# Mutating a minibinder against a Bacillus surface layer protein

The target is a surface layer protein A domain-containing protein from Bacillus.

Target sequence: MFDTNALTINTEVNEEEDIIAKPQANKAVSYTDSVKFFGAPVTTYRVSVNYSVTKGKVKKINSSSAYVVRNWNPVVRTELNPGGKNAWVTGDNKAAVTGSFFYRIGPLKDFAVQLGNVHLKAVGDKNGKRTYKKTRLD

Starting binder sequence: SLEELLEEMDRFNQENEDASIETIEYFLRRLDEIERNEVLSPEELRMIRSLKIMRRIALRLARAAQ

Structure prediction before any mutation:
Amino acid sequence: MFDTNALTINTEVNEEEDIIAKPQANKAVSYTDSVKFFGAPVTTYRVSVNYSVTKGKVKKINSSSAYVVRNWNPVVRTELNPGGKNAWVTGDNKAAVTGSFFYRIGPLKDFAVQLGNVHLKAVGDKNGKRTYKKTRLD
Amino acid sequence: SLEELLEEMDRFNQENEDASIETIEYFLRRLDEIERNEVLSPEELRMIRSLKIMRRIALRLARAAQ
């Protein structure tokens, strides 16, 4: 009489592990901020990113957005720069999104008193928590 | 109302690259009318006054460009 239980147990465990699909979840983070002129928050921007997480690892960017939410300022023309929206999986297991927006101070395209950019960045972790937000003017 | 005017301003800025002197003056008149004729919170009044300052600057710049 010999024991064959070790072979049976190993076969069953291996088969169950081979067919188990890894779970996937979609996460999203966003960031909205306004530029103030004379103390009034008159120009508002938003960035957002949707990303996939599998077993605690950020795997891919599903979608992203960057846009001017509203502009009440008559002396500012502002819009998303060409190629100004970027989103990527970071080296430290997070999802990042940036939006770069041109702005012009002045009511006419060909006679502007100042040109510049507004940059928004947001970063989300594997749990869908926003861990970084920043607005930069240049 | 101020909310309706703000939406009109936003729509104008989305649809137009430039603002003419006439358009700037139109929005100044609308802001003046609201300030005179409506009951406004301190925050709303501050917004209107800031927008009027910005539009007076825009008007000076537009006139200088002619």

All structures, and all gains, losses and ties in binding, are computational estimates rather than measurements.

## 1. R55H

R55H is evaluated for its effect on binding, and the prediction is favorable. In the binder's third helix, His55 rests against the target's Pro74 just as arginine does, while binder Ser50 loses a hydrogen bond to the backbone of target Phe38. A compact ring may suit proline better than a long, charged chain, but the contacts alone do not explain the gain. The mutation is kept.

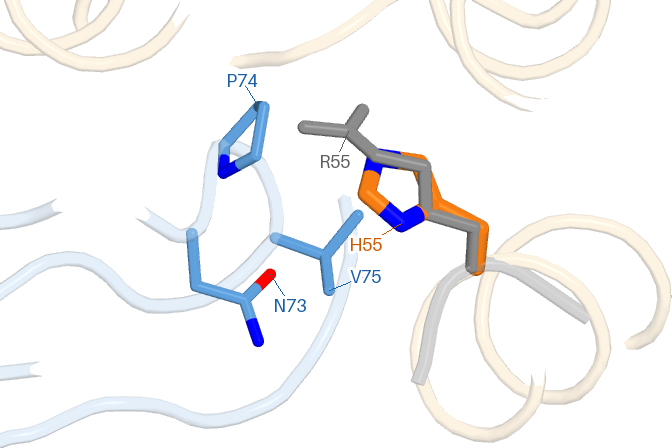
R55H beside target Asn73, Pro74 and Val75, with the old side chain in gray, the new one in orange and target residues in blue. Here and below, any dashes link polar atoms that lie close in one sampled model; the discussion ignores those that don't recur across predictions.

## 2. N13R

The N13R change is predicted to be neutral for binding. In the binder's first helix, Asn13 touches target Asn71 and hydrogen-bonds to its backbone. Arginine still touches Asn71, reaches target Pro74 and bonds to the backbone of target Val76 instead. The exchange appears even, and Asn13 stays.

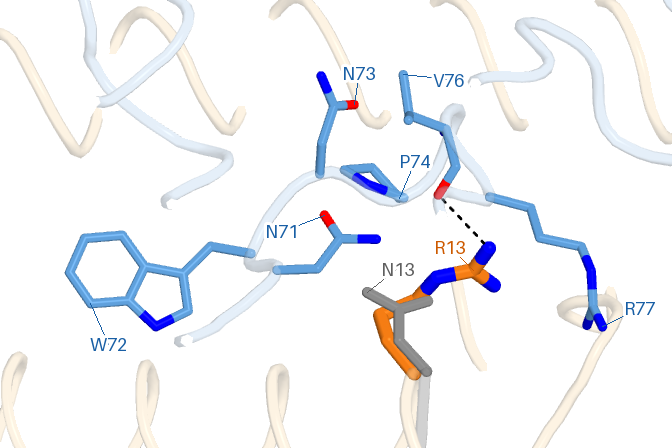
N13R with target Asn71, Pro74 and Val76.

## 3. N13G

For this binder, N13G is computed to be binding-neutral. Glycine gives up both interactions with target Asn71. Elsewhere, binder Ile24 meets target Val75, and binder Ile57 leaves target Phe38. The asparagine seems dispensable in this setting, or its loss is offset. The mutant is not adopted.

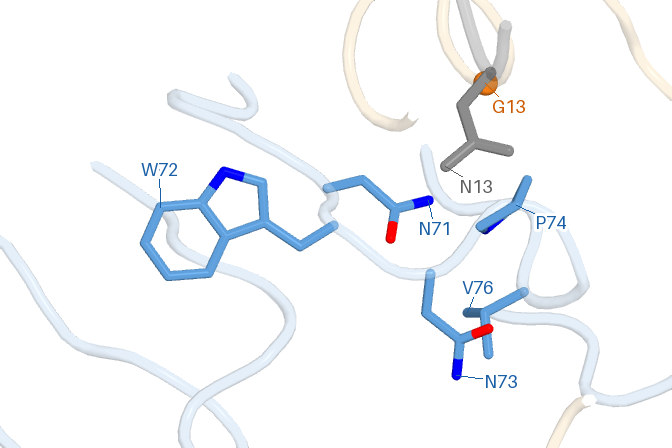
N13G near target Asn71, Trp72 and Asn73.

## 4. M47L

In predicted binding, the M47L mutant is greatly improved. Met47, in the binder's third helix, touches target Ala40, Pro41, Val42 and Trp72, whereas leucine retains only Trp72. Binder Met54 also leaves target Phe38, but the first helix gains: Asn13 touches and hydrogen-bonds to target Arg77, and Gln14 meets target Val68.

A hydrophobic side chain less flexible than methionine may help seat the whole binder, so a residue's own contacts can be a poor guide to its value. M47L joins R55H in the best design so far.

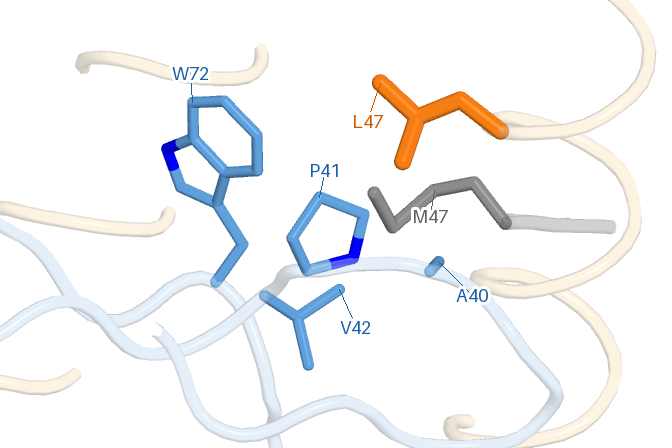
M47L with target Ala40, Pro41, Val42 and Trp72.

## 5. A19Y+A62Y

The binder bearing A19Y+A62Y is predicted to fall far short of the best design so far. Ala19, in a binder loop, shares a backbone-to-backbone hydrogen bond with target Pro107. Tyr19 loses it and lies against target Pro74 and Arg77. In the third helix, Ala62 only grazes target Pro107 and Leu108, while Tyr62 contacts Pro107 and bonds to its backbone.

Binder Ala58 loses Pro107 too, suggesting that the large rings disturb a close fit around this proline, though neither can be blamed alone. Both are dropped.

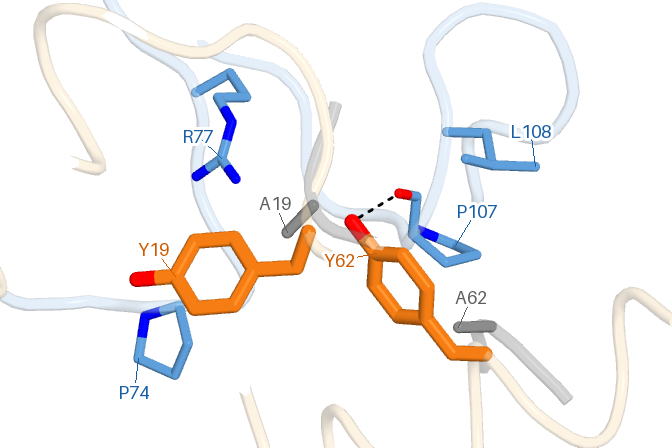
A19Y+A62Y with target Pro74, Arg77, Pro107 and Leu108.

## 6. R46F+A62V

The R46F+A62V mutant is modelled to bind more tightly than the best design so far. Both positions lie in the binder's third helix. Arg46 has no lasting contact, but Phe46 covers target Gly39 and Ala40. Val62 settles against target Pro107 and Leu108, which alanine hardly reaches.

Each mutation adds nonpolar contact, and either or both could account for the gain. The pair is carried forward.

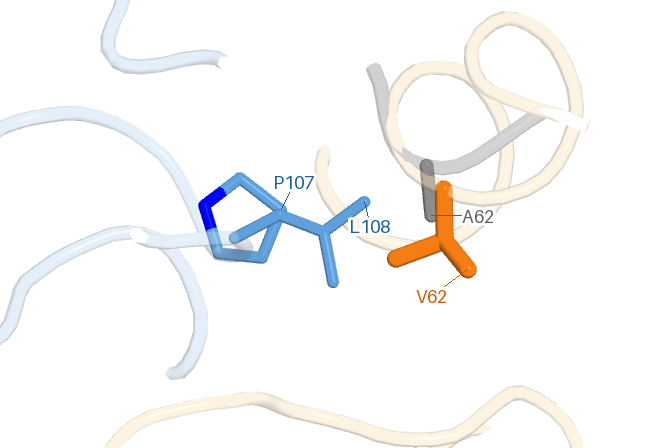
A62V beside target Pro107 and Leu108.

## 7. D10Q

When D10Q is assessed for binding, the computed verdict is strongly unfavorable. Asp10, in the binder's first helix, lies against target Arg70 and hydrogen-bonds to the backbone of target Asn71. Glutamine keeps the contact but loses the bond, and binder Phe46 comes away from target Gly39 and Ala40.

The longer chain may misplace its polar end, and it lacks a negative charge to complement the arginine. Asp10 stays.

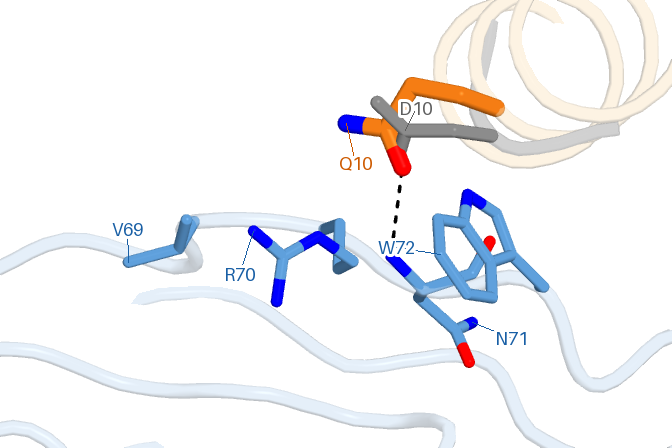
D10Q with target Val69, Arg70, Asn71 and Trp72.

## 8. D18V+A19I

The D18V+A19I change is expected to hurt binding. In the binder's loop, Val18 preserves aspartate's contact with target Leu108 but cannot supply its hydrogen bond to the backbone of target Lys109. Ile19 touches target Pro107 without alanine's backbone bond, and binder Glu17 loses its salt bridge to Lys109.

Hydrophobic contact seems a poor substitute for this loop's polar interactions. The pair is discarded.

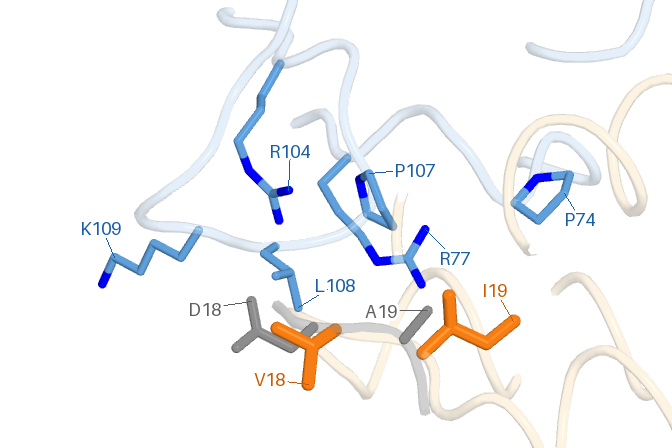
D18V+A19I with target Pro107, Leu108 and Lys109.

## 9. D10N+V62A

For this binder, D10N+V62A is predicted to hinder binding. Asn10, similar in size to aspartate, keeps both the contact with target Arg70 and the bond to target Asn71. Returning binder position 62 to alanine largely removes its contact with target Pro107 and Leu108.

That loss is a plausible cause, but the missing charge at position 10 could also matter. Neither mutation is kept.

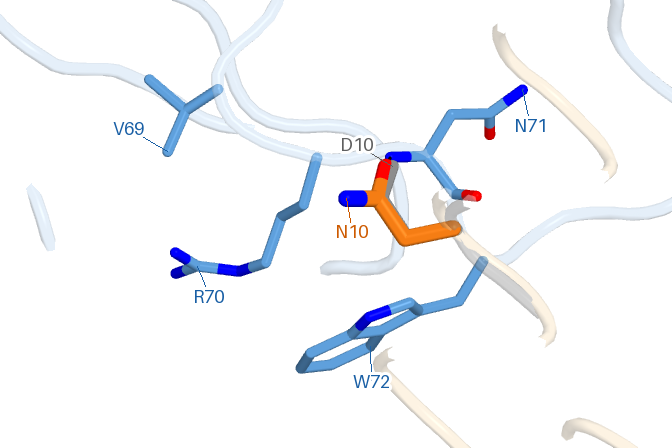
D10N beside target Arg70 and Asn71.

## 10. E7D

In computed binding, the E7D mutant is essentially unchanged. Neither acid makes a persistent target contact from this spot in the binder's first helix, and the charge is conserved, which fits the tie. Glu7 remains.

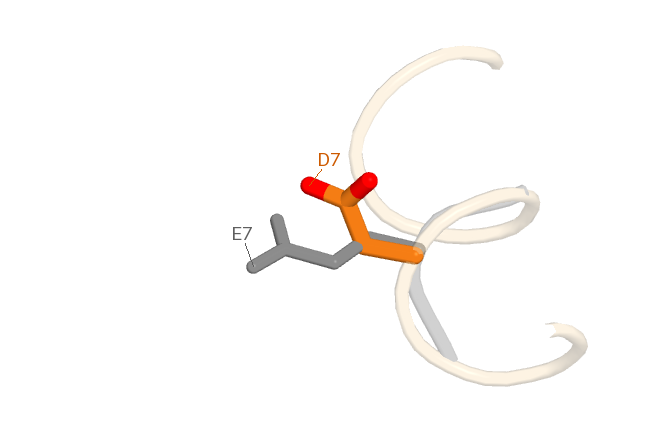
E7D, with no target residue close enough to be drawn.

## 11. F46L+L51M

The binder bearing F46L+L51M is predicted to perform far worse than the best design so far. In the third helix, Leu46 gives up phenylalanine's hold on target Gly39 and Ala40 and merely brushes target Phe38. Met51 touches target Trp72, as leucine does. Binder Asn13 and Gln14 also lose target Arg77 and Val68, respectively.

The missing ring, the more flexible methionine or both may be responsible. The mutant is set aside.

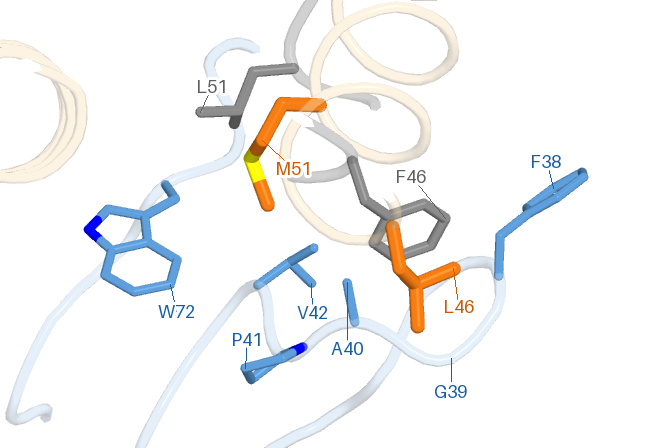
F46L+L51M with target Phe38, Gly39, Ala40 and Trp72.

## 12. L47F

The L47F mutant is modelled to bind about as tightly as the best design so far. Phenylalanine keeps target Trp72 and adds target Ala40 and Val42, but binder Leu51 loses Trp72.

Methionine also reaches Ala40 and Val42, so shedding those contacts is unlikely to explain leucine's earlier gain. Lower flexibility fits both replacements. Leu47 is retained.

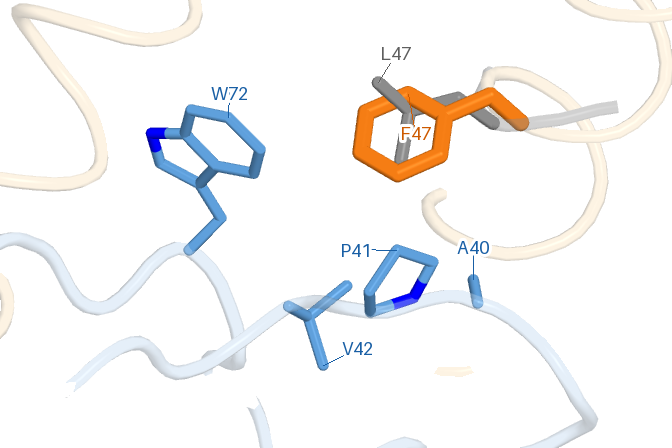
L47F with target Ala40, Val42 and Trp72.

## 13. N13R

N13R is evaluated again, now alongside Phe46, Leu47 and Val62 in the binder, and the binding prediction is unfavorable. Arginine once more trades the backbone bond with target Asn71 for one with target Val76. This time it also gives up asparagine's packing against target Arg77 and brings its positive charge near target Arg104. Binder Glu17 switches its salt bridge from target Lys109 to those two arginines.

Repulsion and the rearranged loop contacts may explain why a once neutral mutation now carries a cost. Asn13 stays.

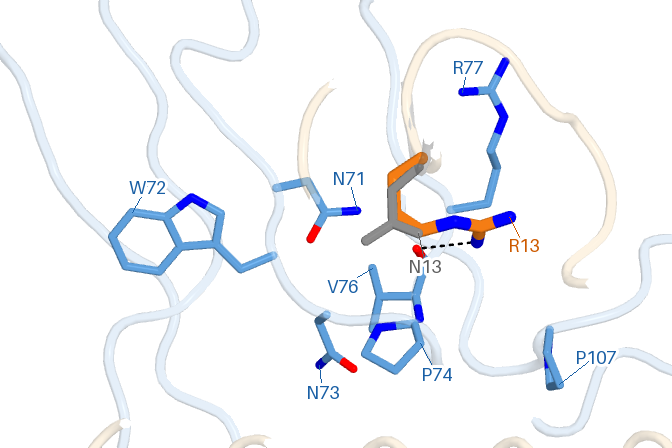
N13R with target Asn71, Pro74, Val76 and Arg77.

## 14. S50I

The S50I change is computed to weaken binding. Ser50, in the binder's third helix, only skims target Phe38 and Ala40, whereas isoleucine presses against target Phe37 and Ala40. However, binder Ile53 and Ile57 both lose Phe38, with Ile53 moving to Phe37, and binder Phe46 loses target Gly39.

The added bulk appears to disrupt its neighbors' fit, and the mutation is dropped.

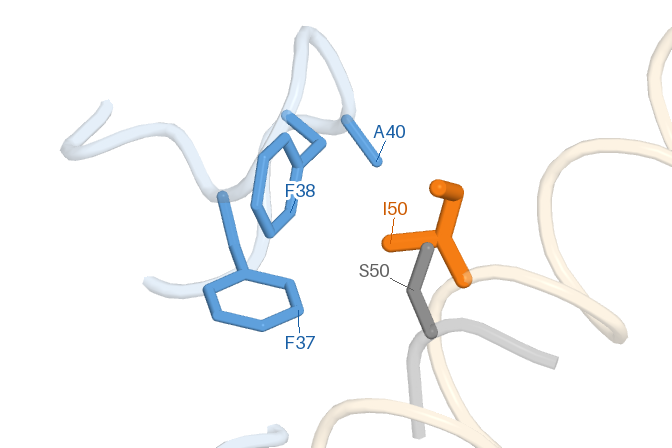
S50I with target Phe37, Phe38 and Ala40.

## 15. F12Y

For this binder, F12Y is expected to be binding-neutral. Either ring, in the first helix, makes only glancing contact with target Arg77, and the added hydroxyl finds no bonding partner on the target. Phe12 is retained.

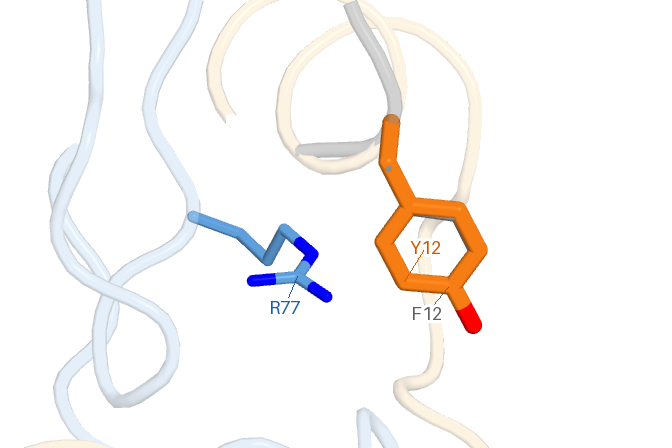
F12Y near target Arg77.

## 16. N13V+I53V

In predicted binding, the N13V+I53V mutant is severely impaired. Binder Val13 touches target Asn71 and Arg77 but loses the hydrogen bonds to both. In the third helix, the shorter Val53 no longer reaches target Phe38, and binder Ile57 loses that ring too.

Two separate patches lose interactions, so the cost cannot be assigned to one mutation. Neither is kept.

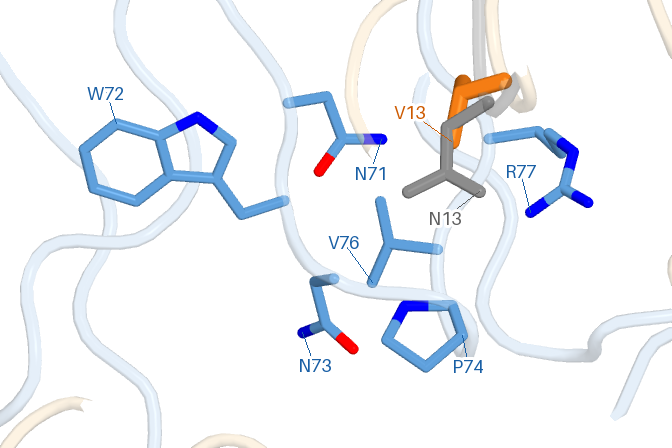
N13V with target Asn71, Asn73 and Arg77.

## The best design and what the target wants

The best design overall carries R46F+M47L+R55H+A62V and is predicted to bind far better than the starting binder.

Final sequence: SLEELLEEMDRFNQENEDASIETIEYFLRRLDEIERNEVLSPEELFLIRSLKIMHRIALRLVRAAQ

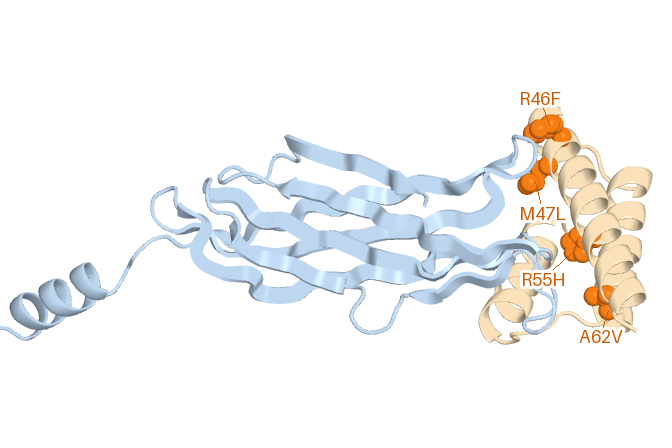
The final complex, with the target in pale blue, the binder in pale orange and the side chains that differ from the start as orange spheres.

The predictions favor a largely hydrophobic face on the binder's third helix. The clearest gain is at position 47, where leucine or phenylalanine suits target Trp72 better than methionine. Histidine is preferred to arginine at 55, against target Pro74. Phe46, over target Gly39 and Ala40, and Val62, against target Pro107 and Leu108, are favored as a pair. A small residue at 50 seems to let binder Ile53 and Ile57 stay on target Phe38.

In the binder's first helix and loop, the predictions favor short side chains and hydrogen bonds to the target's backbone: Asp10 and Asn13 to Asn71, Asp18 to Lys109, and the backbone of Ala19 to Pro107. Conservative changes at the peripheral positions 7 and 12 make little difference.

They argue against glutamine at 10, isoleucine at 50 and, in the final setting, arginine at 13. Paired tyrosines at 19 and 62 and paired branched hydrophobic residues at 18 and 19 are also disfavored, as are D10N+V62A, F46L+L51M and N13V+I53V, although the share of each mutation in these pairs is unresolved.